Substitutions in a minibinder against a Sphingomonadaceae DUF2267 protein

The starting design is a 65-residue helical minibinder that sets its second and third helices against a DUF2267 domain-containing protein from Sphingomonadaceae. Nothing here was measured in a laboratory: structures and outcomes alike are computed predictions.

Target sequence: MTTGSRHIDHAVHQARLWLGDLDAELGDVDQAHTYALLRAVLHVLRDRLPPAEAIQFGGQLPNLIRGIYYEGWSFQSHPTRLHSMIEFVEAVMAAIAPTKLRHPRRAVEAALAVVGRHVSSGEIEDIRSCLPEDIRASWPQATSSTRTSS

Starting design: SEIEEAEALAQRVMQEGKEMSKSELEEYKRYFKDFYDRHGKKMSPESVEILIDAIVDLNYYLARQ

Predicted complex (target, then binder):
């Protein structure tokens, strides 16, 4: 789609790249569910990170993804209490209820993989260091490398 | 095994959860989360999905109370 503004067209293009990657990873989820899943994962991640890291991470996202990430943020002085991947997935599923996914953990891991693919490795390392080990270990193949042990 | 027993319980809870009280639903949810905390590293991805499915169903039933 062309809007007559190359800045807007670029923003749409970047968002389509993220959503297309996620759709390919999921296989069975249509585009409407893909958007809701990505939004929920970004929001749960945003709310779990320490506030300074959450703000800085948002600055690394392309324009439309950044808008989705910051949407509706009710600032809190403390991160949400999420200690494990199962709680992370639980929070994501609550955010998209009553929609049910066929493989919720796999879907959430796919969304995290897409985030890791499109954001610099340095920034991904910074936010992963703020997360519980169980969540870090569940971050996709690139994040399961030995780099996180340094 | 303990993992197979937890999976069987999760499947039963998913089948019978609509008939459970609020306190039973919350107790089962705590049980599955605690089980994952103790055994998660030994569980296959498939086994973890079964526990997650149970927790999601329990939350649906709790929301309808």
């Amino acid at each position: 789609m062309t809007t007559g503004s190359r800045h807007i067209d670029h923003a749409v293009h970047q968002a389509r790249l993220w959503l297309g990657d996620l759709d390919a990873e999921l296989g069975d989820v249509d585009q409407a569910h893909t958007y809701a899943l990505l939004r929920a994962v970004l929001h749960v991640l945003r709310d779990r990170l320490p506030p300074a890291e959450a703000i800085q991470f948002g600055g690394q996202l392309p324009n439309l993804i950044r808008g989705i990430y910051y949407e509706g943020w009710s600032f809190q002085s403390h991160p949400t209490r999420l200690h494990s991947m199962i709680e992370f997935v639980e929070a994501v599923m609550a955010a998209i209820a009553p929609t049910k996914l066929r493989h919720p953990r796999r879907a959430v891991e796919a969304a995290l993989a897409v985030v890791g693919r499109h954001v610099s490795s340095g920034e991904i390392e910074d936010i992963r260091s703020c997360l519980p080990e169980d969540i870090r270990a569940s971050w996709p193949q690139a994040t399961s490398s030995t780099r996180t042990s340094s | 095994s303990e993992i197979e027993e937890a999976e069987a319980l999760a499947q039963r809870v998913m089948q019978e959860g609509k008939e459970m009280s609020k306190s039973e639903l919350e107790e089962y949810k705590r049980y599955f989360k605690d089980f994952y905390d103790r055994h998660g590293k030994k569980m296959s991805p498939e086994s973890v999905e079964i526990l997650i499915d149970a927790i999601v169903d329990l939350n649906y039933y709790l929301a309808r109370q």

Below, residues numbered up to 65 are the binder's, and higher numbers are the target's. From helix 2, K29 and K33 form salt bridges with target E90, while Y36 rests against S84, I86 and D134 and hydrogen bonds to D134. On helix 3, V48, I52, I55 and V56 cover a largely nonpolar surface that includes target I86, V89, M93, P104 and the side chain of R105. Binder E49 hydrogen bonds to the backbone of R105 and R106, and N59 to E90. Nearby, D57 pairs with target K100, and Y60 lies along the loop from P98 to K100.

Judged against the starting design, Y36E is predicted to confer greatly diminished binding. The variant cannot be placed reliably on the target. Glutamate removes the ring that covered target I86 and brings a negative charge toward D134, and either change could explain the loss.

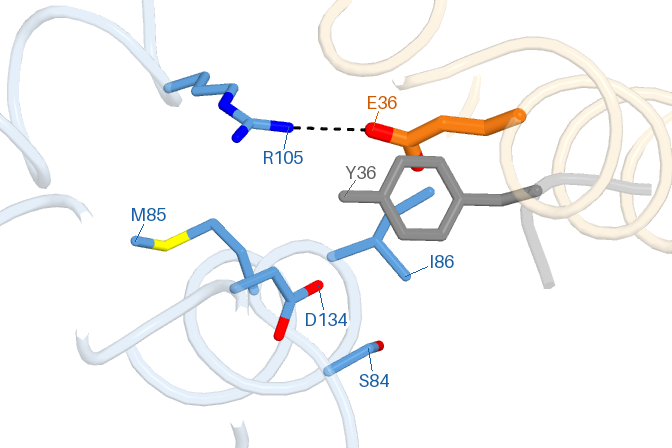
Y36E near target S84, I86 and D134, with the old side chain in gray, the new one in orange and target residues in blue. These views use one predicted model apiece and draw its polar contacts as dashes; a bond that most other predictions lack is treated as absent in the text.

In the model, K29Y/E49N/Y60V probably lowers affinity sharply, and no dependable binding arrangement emerges. The substitutions remove the charge that paired with target E90, shorten and neutralize the side chain that reached the R105 backbone, and take the ring away from P98 and K100. Their shares in the loss cannot be separated.

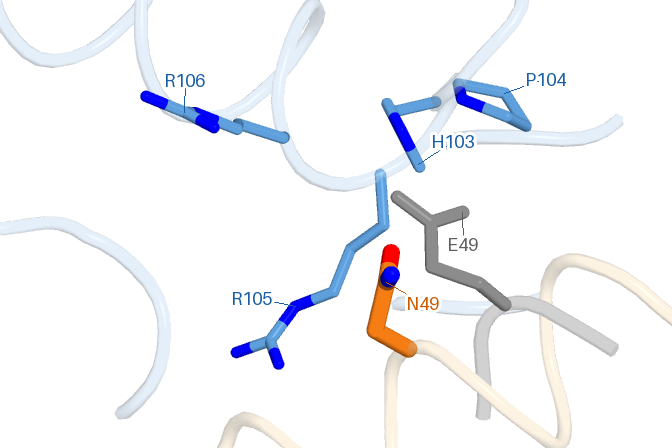
E49N beside target H103, P104, R105 and R106.

If we introduce E49D/D53F, we see tighter predicted binding. The shorter D49 keeps the hydrogen bond to the backbone of target R105, though not to R106. Where D53 only grazed P104, F53 lies against both P104 and M93, a nonpolar pair suited to an aromatic ring. Elsewhere, binder K33 gains a salt bridge with E87 and E46 gains one with R106, while V48 shifts from R105 to I86 and I52 leaves P104 and R105. Either substitution may be responsible, and both are carried forward in the best design so far.

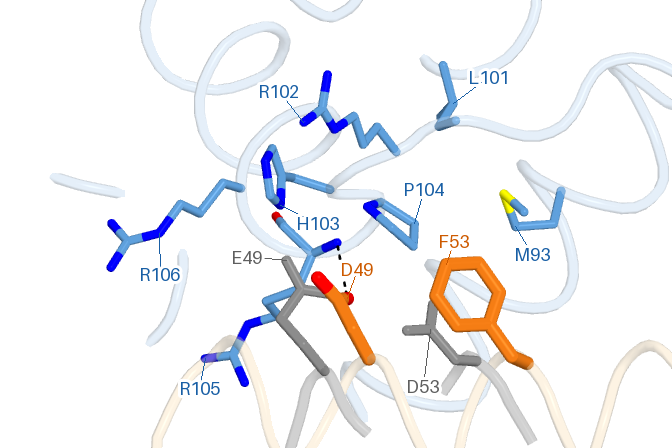
E49D and D53F with target M93 and the stretch from L101 to R106.

The next variant, D37H/P45M/I52V, is predicted to be a looser binder than the best design so far. H37 gives up a marginal contact with target S84, M45 reaches R105 as well as R106, and V52 still meets I86 and V89. Binder K29 loses its salt bridge with E90. That loss, or thinner nonpolar coverage from the smaller valine, may outweigh what methionine adds.

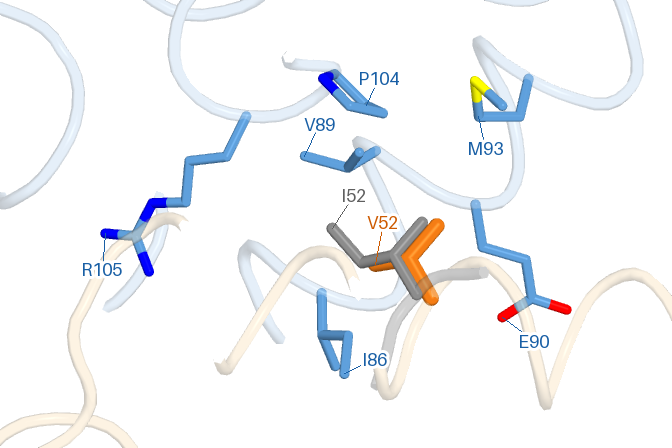
I52V among target I86, V89, E90, M93, P104 and R105.

With V48A/D57S, predicted binding goes down steeply. Valine sat against target I86, whereas alanine only skims I86 and R105. Serine cannot replace the salt bridge from D57 to target K100 and makes no lasting contact. The variant thus gives up a nonpolar contact and a charge pair at separate places along helix 3, and both may matter.

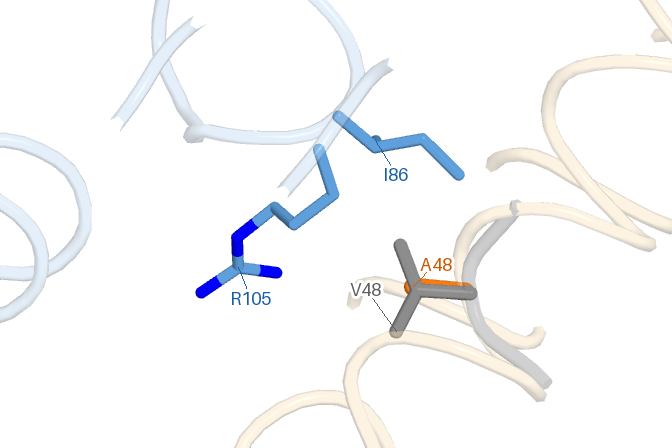
V48A next to target I86 and R105.

Compared with the best design so far, K33H/D49L/F53I is expected to confer much weaker binding. Its position on the target is uncertain, so only the old contacts offer clues. Histidine is shorter than lysine and mostly uncharged, a poor partner for target E87 and E90. Leucine has no side-chain acceptor for the R105 backbone, and isoleucine replaces the ring that spanned M93 and P104.

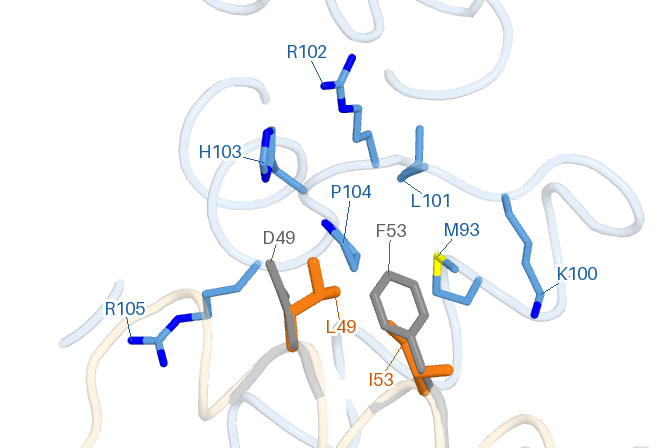
D49L and F53I, with the variant laid onto the earlier design's pose, near target M93, H103, P104 and R105.

According to the model, P45E probably lowers affinity. Proline rested against target R106, and glutamate keeps that contact while adding a salt bridge. However, it also comes close to the like-charged target E109, binder E46 loses its own bridge to R106, and V48 leaves I86. The new charge pair appears merely to replace an existing one, at the cost of some repulsion and packing.

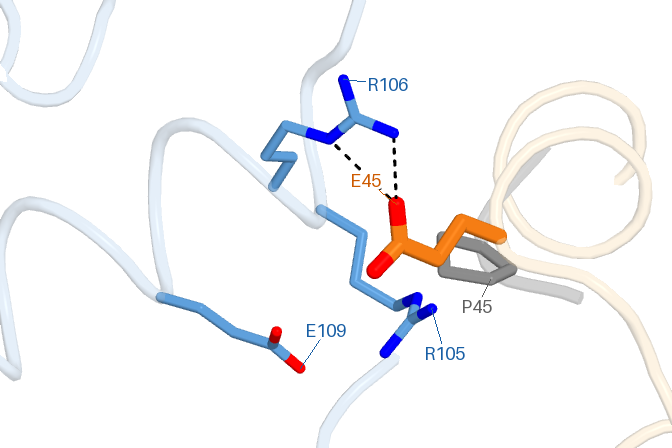
P45E with target R105, R106 and E109.

Introducing Y36H/D37E/I52V gives far looser predicted binding, with no trustworthy placement on the target. Histidine is smaller than the tyrosine that covered target I86 and reached D134. Glutamate lengthens an acid that hardly met S84, and valine trims the side chain over I86 and V89. Disturbing position 36 is a plausible cause, although I52V also appeared in an earlier weakened variant.

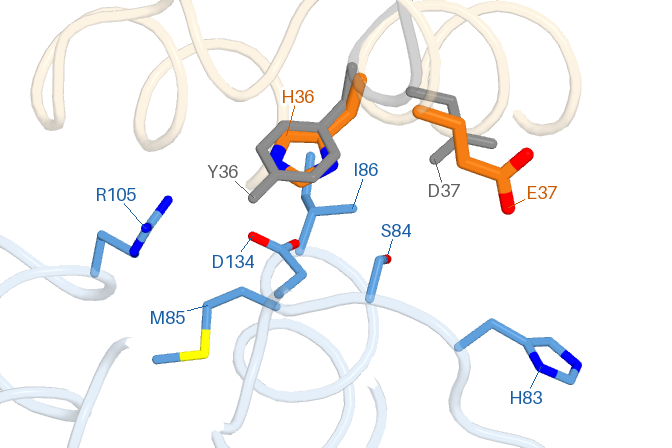
Y36H and D37E beside target H83 to I86, R105 and D134.

When E46R/F53M is evaluated, the result is a looser predicted binder than the best design so far. Reversing the charge at position 46 removes the salt bridge with target R106, and the arginine finds no stable partner. M53 only brushes P104, where the ring had covered both M93 and P104. Binder I52 picks up P104, but V48 loses I86. Either substitution could account for the decline.

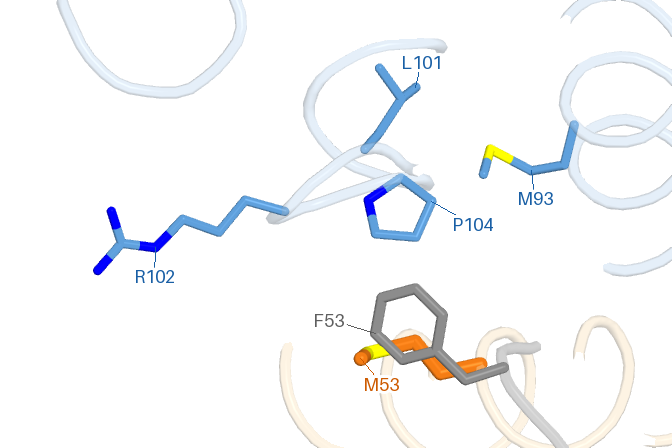
F53M near target M93, L101, R102 and P104.

If K29R/D49R/V56I is made, predicted binding falls a long way, and the complex has no well-defined arrangement. K29R keeps the positive charge that faced target E90, and V56I adds one carbon to the side chain against M93. D49R is the most drastic chemically, putting a long cation where an acid accepted a backbone hydrogen bond, near target R105 and R106. It is the likeliest cause, but it is not tested alone.

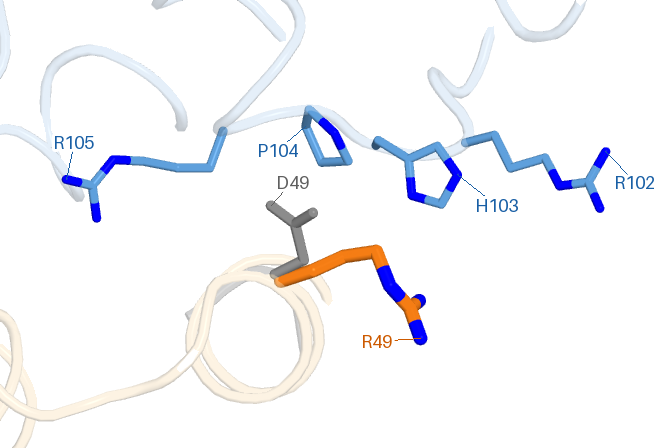
D49R, with the variant laid onto the earlier design's pose, beside target R102, H103, P104 and R105.

Set against the best design so far, E46Q/I55F is predicted to confer severely diminished binding. No convincing bound position is found. Glutamine lacks the charge that paired with target R106, and phenylalanine may be too bulky for the space isoleucine filled against I86 and E90.

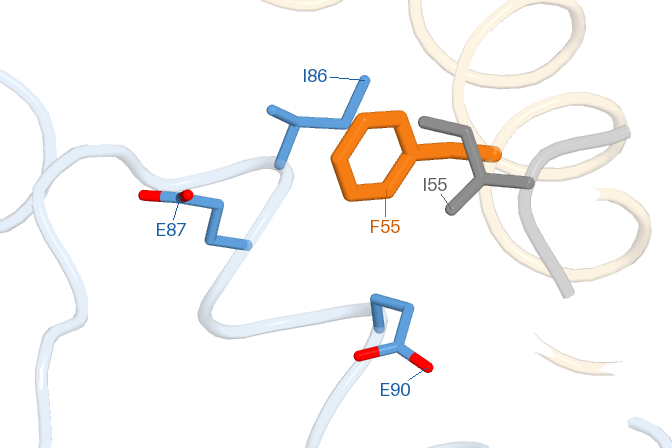
I55F facing target I86, E87 and E90.

By the model's estimate, E19G probably boosts affinity. Position 19 belongs to helix 1, and neither glutamate nor glycine makes a persistent contact with the target, so the contacts do not explain the gain. E19G joins E49D/D53F in the best design so far.

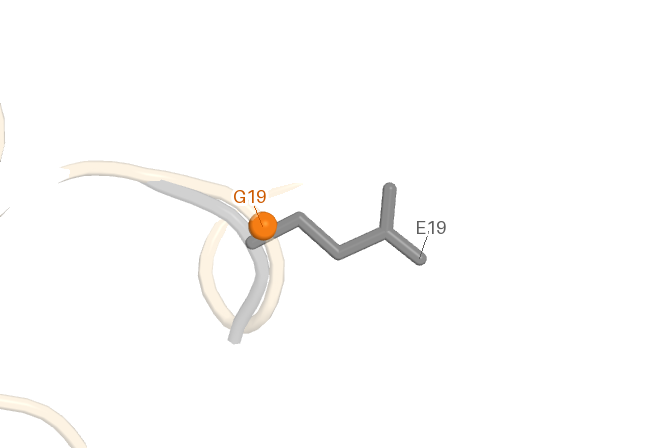
E19G, with no target residue close enough to be drawn.

On introducing V48L, we see much looser predicted binding. Valine touched target I86, whereas the longer leucine lies against R105 instead, and binder K33 no longer nestles against E87. With these neighboring side chains, the exchange may leave I86 less well covered, though the contact changes are modest for so large a drop.

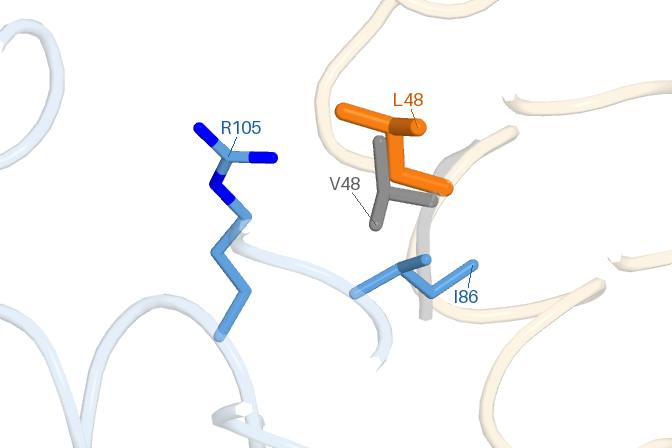
V48L with target I86 and R105.

The variant V48L/I52F/F53D is predicted to be a tighter binder than the best design so far. L48 again trades target I86 for R105, but F52 now spans M85, I86, V89 and R105, where isoleucine met only I86 and V89. Position 53 returns to aspartate and only grazes R102, H103 and P104, while V56 takes up contact with P104. Binder D49 gains salt bridges with both R105 and R106, although K33 loses E87 and Y36 loses S84.

Since V48L alone was strongly unfavorable, the other two substitutions, singly or together, reverse its effect. A reasonable inference is that the ring at 52 fills the nonpolar surface more fully and compensates for the move of residue 48. All three are carried forward.

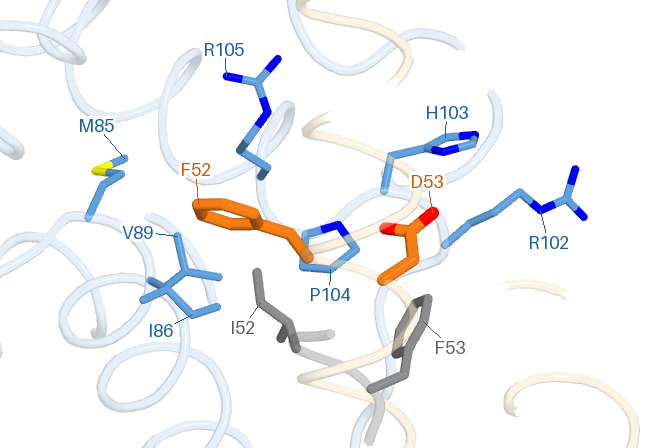
I52F and F53D with target M85, I86, V89 and R102 to R105.

With Y36F/V56S, predicted binding drops markedly. F36 stays on target I86 but, lacking a hydroxyl, loses the hydrogen bond and contact with D134. S56 exchanges nonpolar contact with M93 and P104 for a hydrogen bond to the L101 backbone. Binder F52 shifts from M85 toward M93 and P104, L48 takes up I86 as I55 leaves it, and K29 loses E90. The interface rearranges broadly, and neither substitution can be singled out.

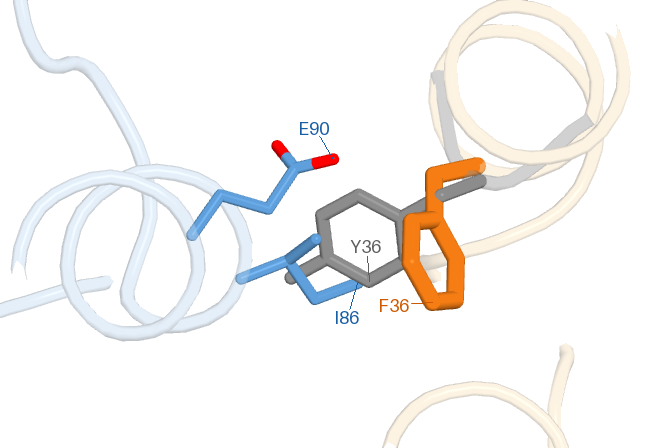
Y36F, with the old binder laid onto the new pose, near target I86 and E90.

Relative to the best design so far, Y36W is expected to confer greatly reduced binding. Tryptophan keeps contact with target I86 and D134 and adds S84, yet the hydrogen bond to D134 disappears. Extra aromatic surface does not seem to compensate. Together with the glutamate, histidine and phenylalanine variants, this suggests that the site needs both a ring and a hydroxyl at the reach tyrosine provides.

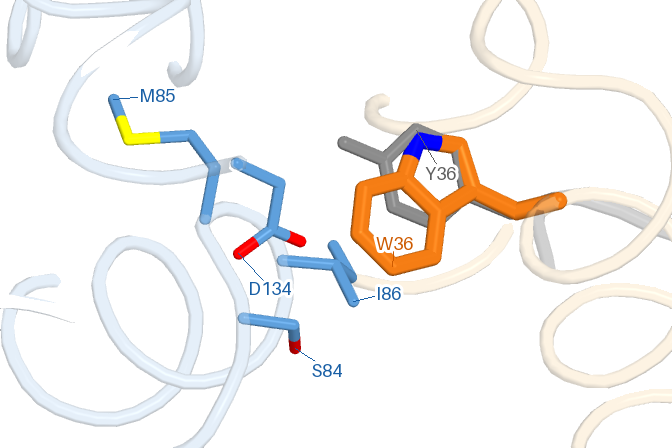
Y36W against target S84, M85, I86 and D134.

In the model, P45N/L48K/D53S probably leaves affinity about the same. N45 keeps the backbone hydrogen bond that proline made to target R105 and adds a side-chain hydrogen bond and closer packing. K48 lies along R105 as leucine did, but brings a like charge near it. S53 settles against P104, which aspartate only grazed. Gains and penalties may cancel, and the substitutions are not carried forward.

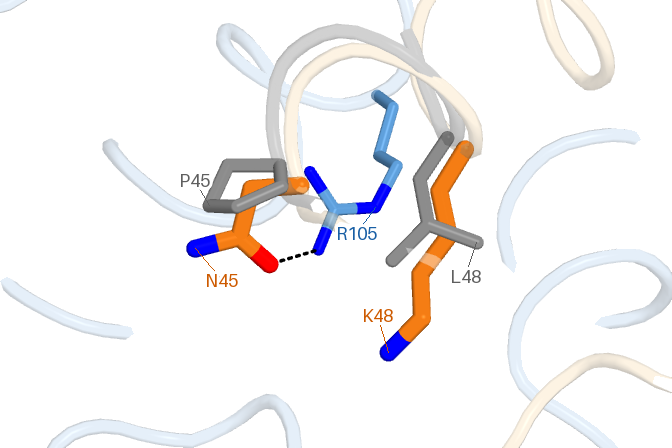
P45N and L48K beside target R105.

If we introduce K33I/D49W, predicted binding becomes far looser, and the binder has no reliable position. K33 had rested on target I86 and paired with E90, while D49 paired with R105 and R106. Two uncharged, hydrophobic side chains cannot supply any of these salt bridges, and tryptophan may also crowd the target.

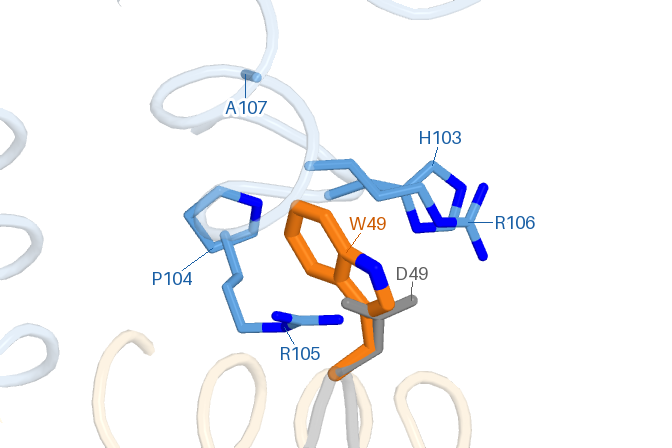
D49W, with the variant laid onto the earlier design's pose, near target H103 to A107.

The variant K33Y is predicted to be a looser binder than the best design so far. Tyrosine preserves the contact with target I86 and still reaches E90, but through a neutral hydrogen bond in place of a salt bridge. As the other contacts hold, the positive charge itself appears to be useful here.

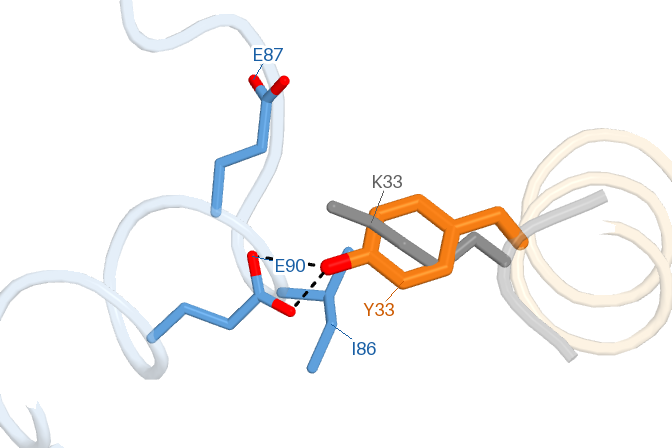
K33Y with target I86, E87 and E90.

The best design overall is the one reached with V48L/I52F/F53D. It differs from the start by E19G/V48L/E49D/I52F, position 53 having returned to aspartate. It is predicted to bind far better than the starting design, and its interface is modelled with confidence.

Final design: SEIEEAEALAQRVMQEGKGMSKSELEEYKRYFKDFYDRHGKKMSPESLDILFDAIVDLNYYLARQ

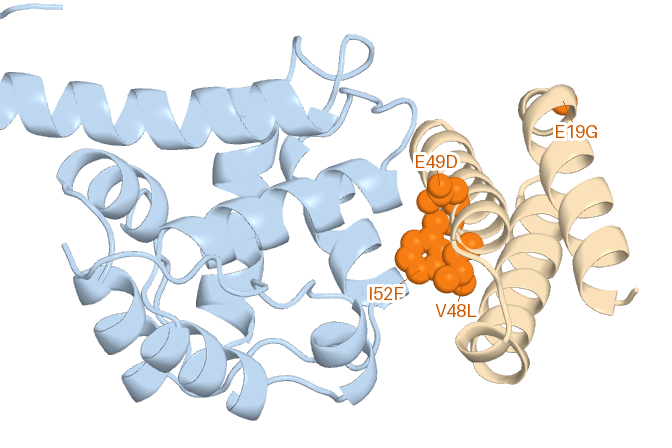
The whole final complex, with the target in pale blue, the binder in pale orange and the side chains that differ from the start as orange spheres.

For this target, the predictions favor a nonpolar center bordered by matched charges. Binder F52 covers target M85, I86, V89 and R105, flanked by I55 on I86 and V56 on M93 and P104. Leucine at 48 is favored only in the company of F52 and D53, while position 53 can do without a ring in that setting. The clearest single requirement is tyrosine at 36, resting on I86 and hydrogen bonding to D134.

Around this center, the favored design offers lysines at 29 and 33 and asparagine at 59 to target E90, a short acid at 49 to R105 and R106, and D57 and Y60 to K100. Much of that support comes from combined substitutions or retained contacts, and the benefit of glycine at 19 remains unexplained. The predictions argue against replacing Y36, removing or reversing the paired charges, shrinking the central nonpolar side chains, or placing an acid at 45 near target E109.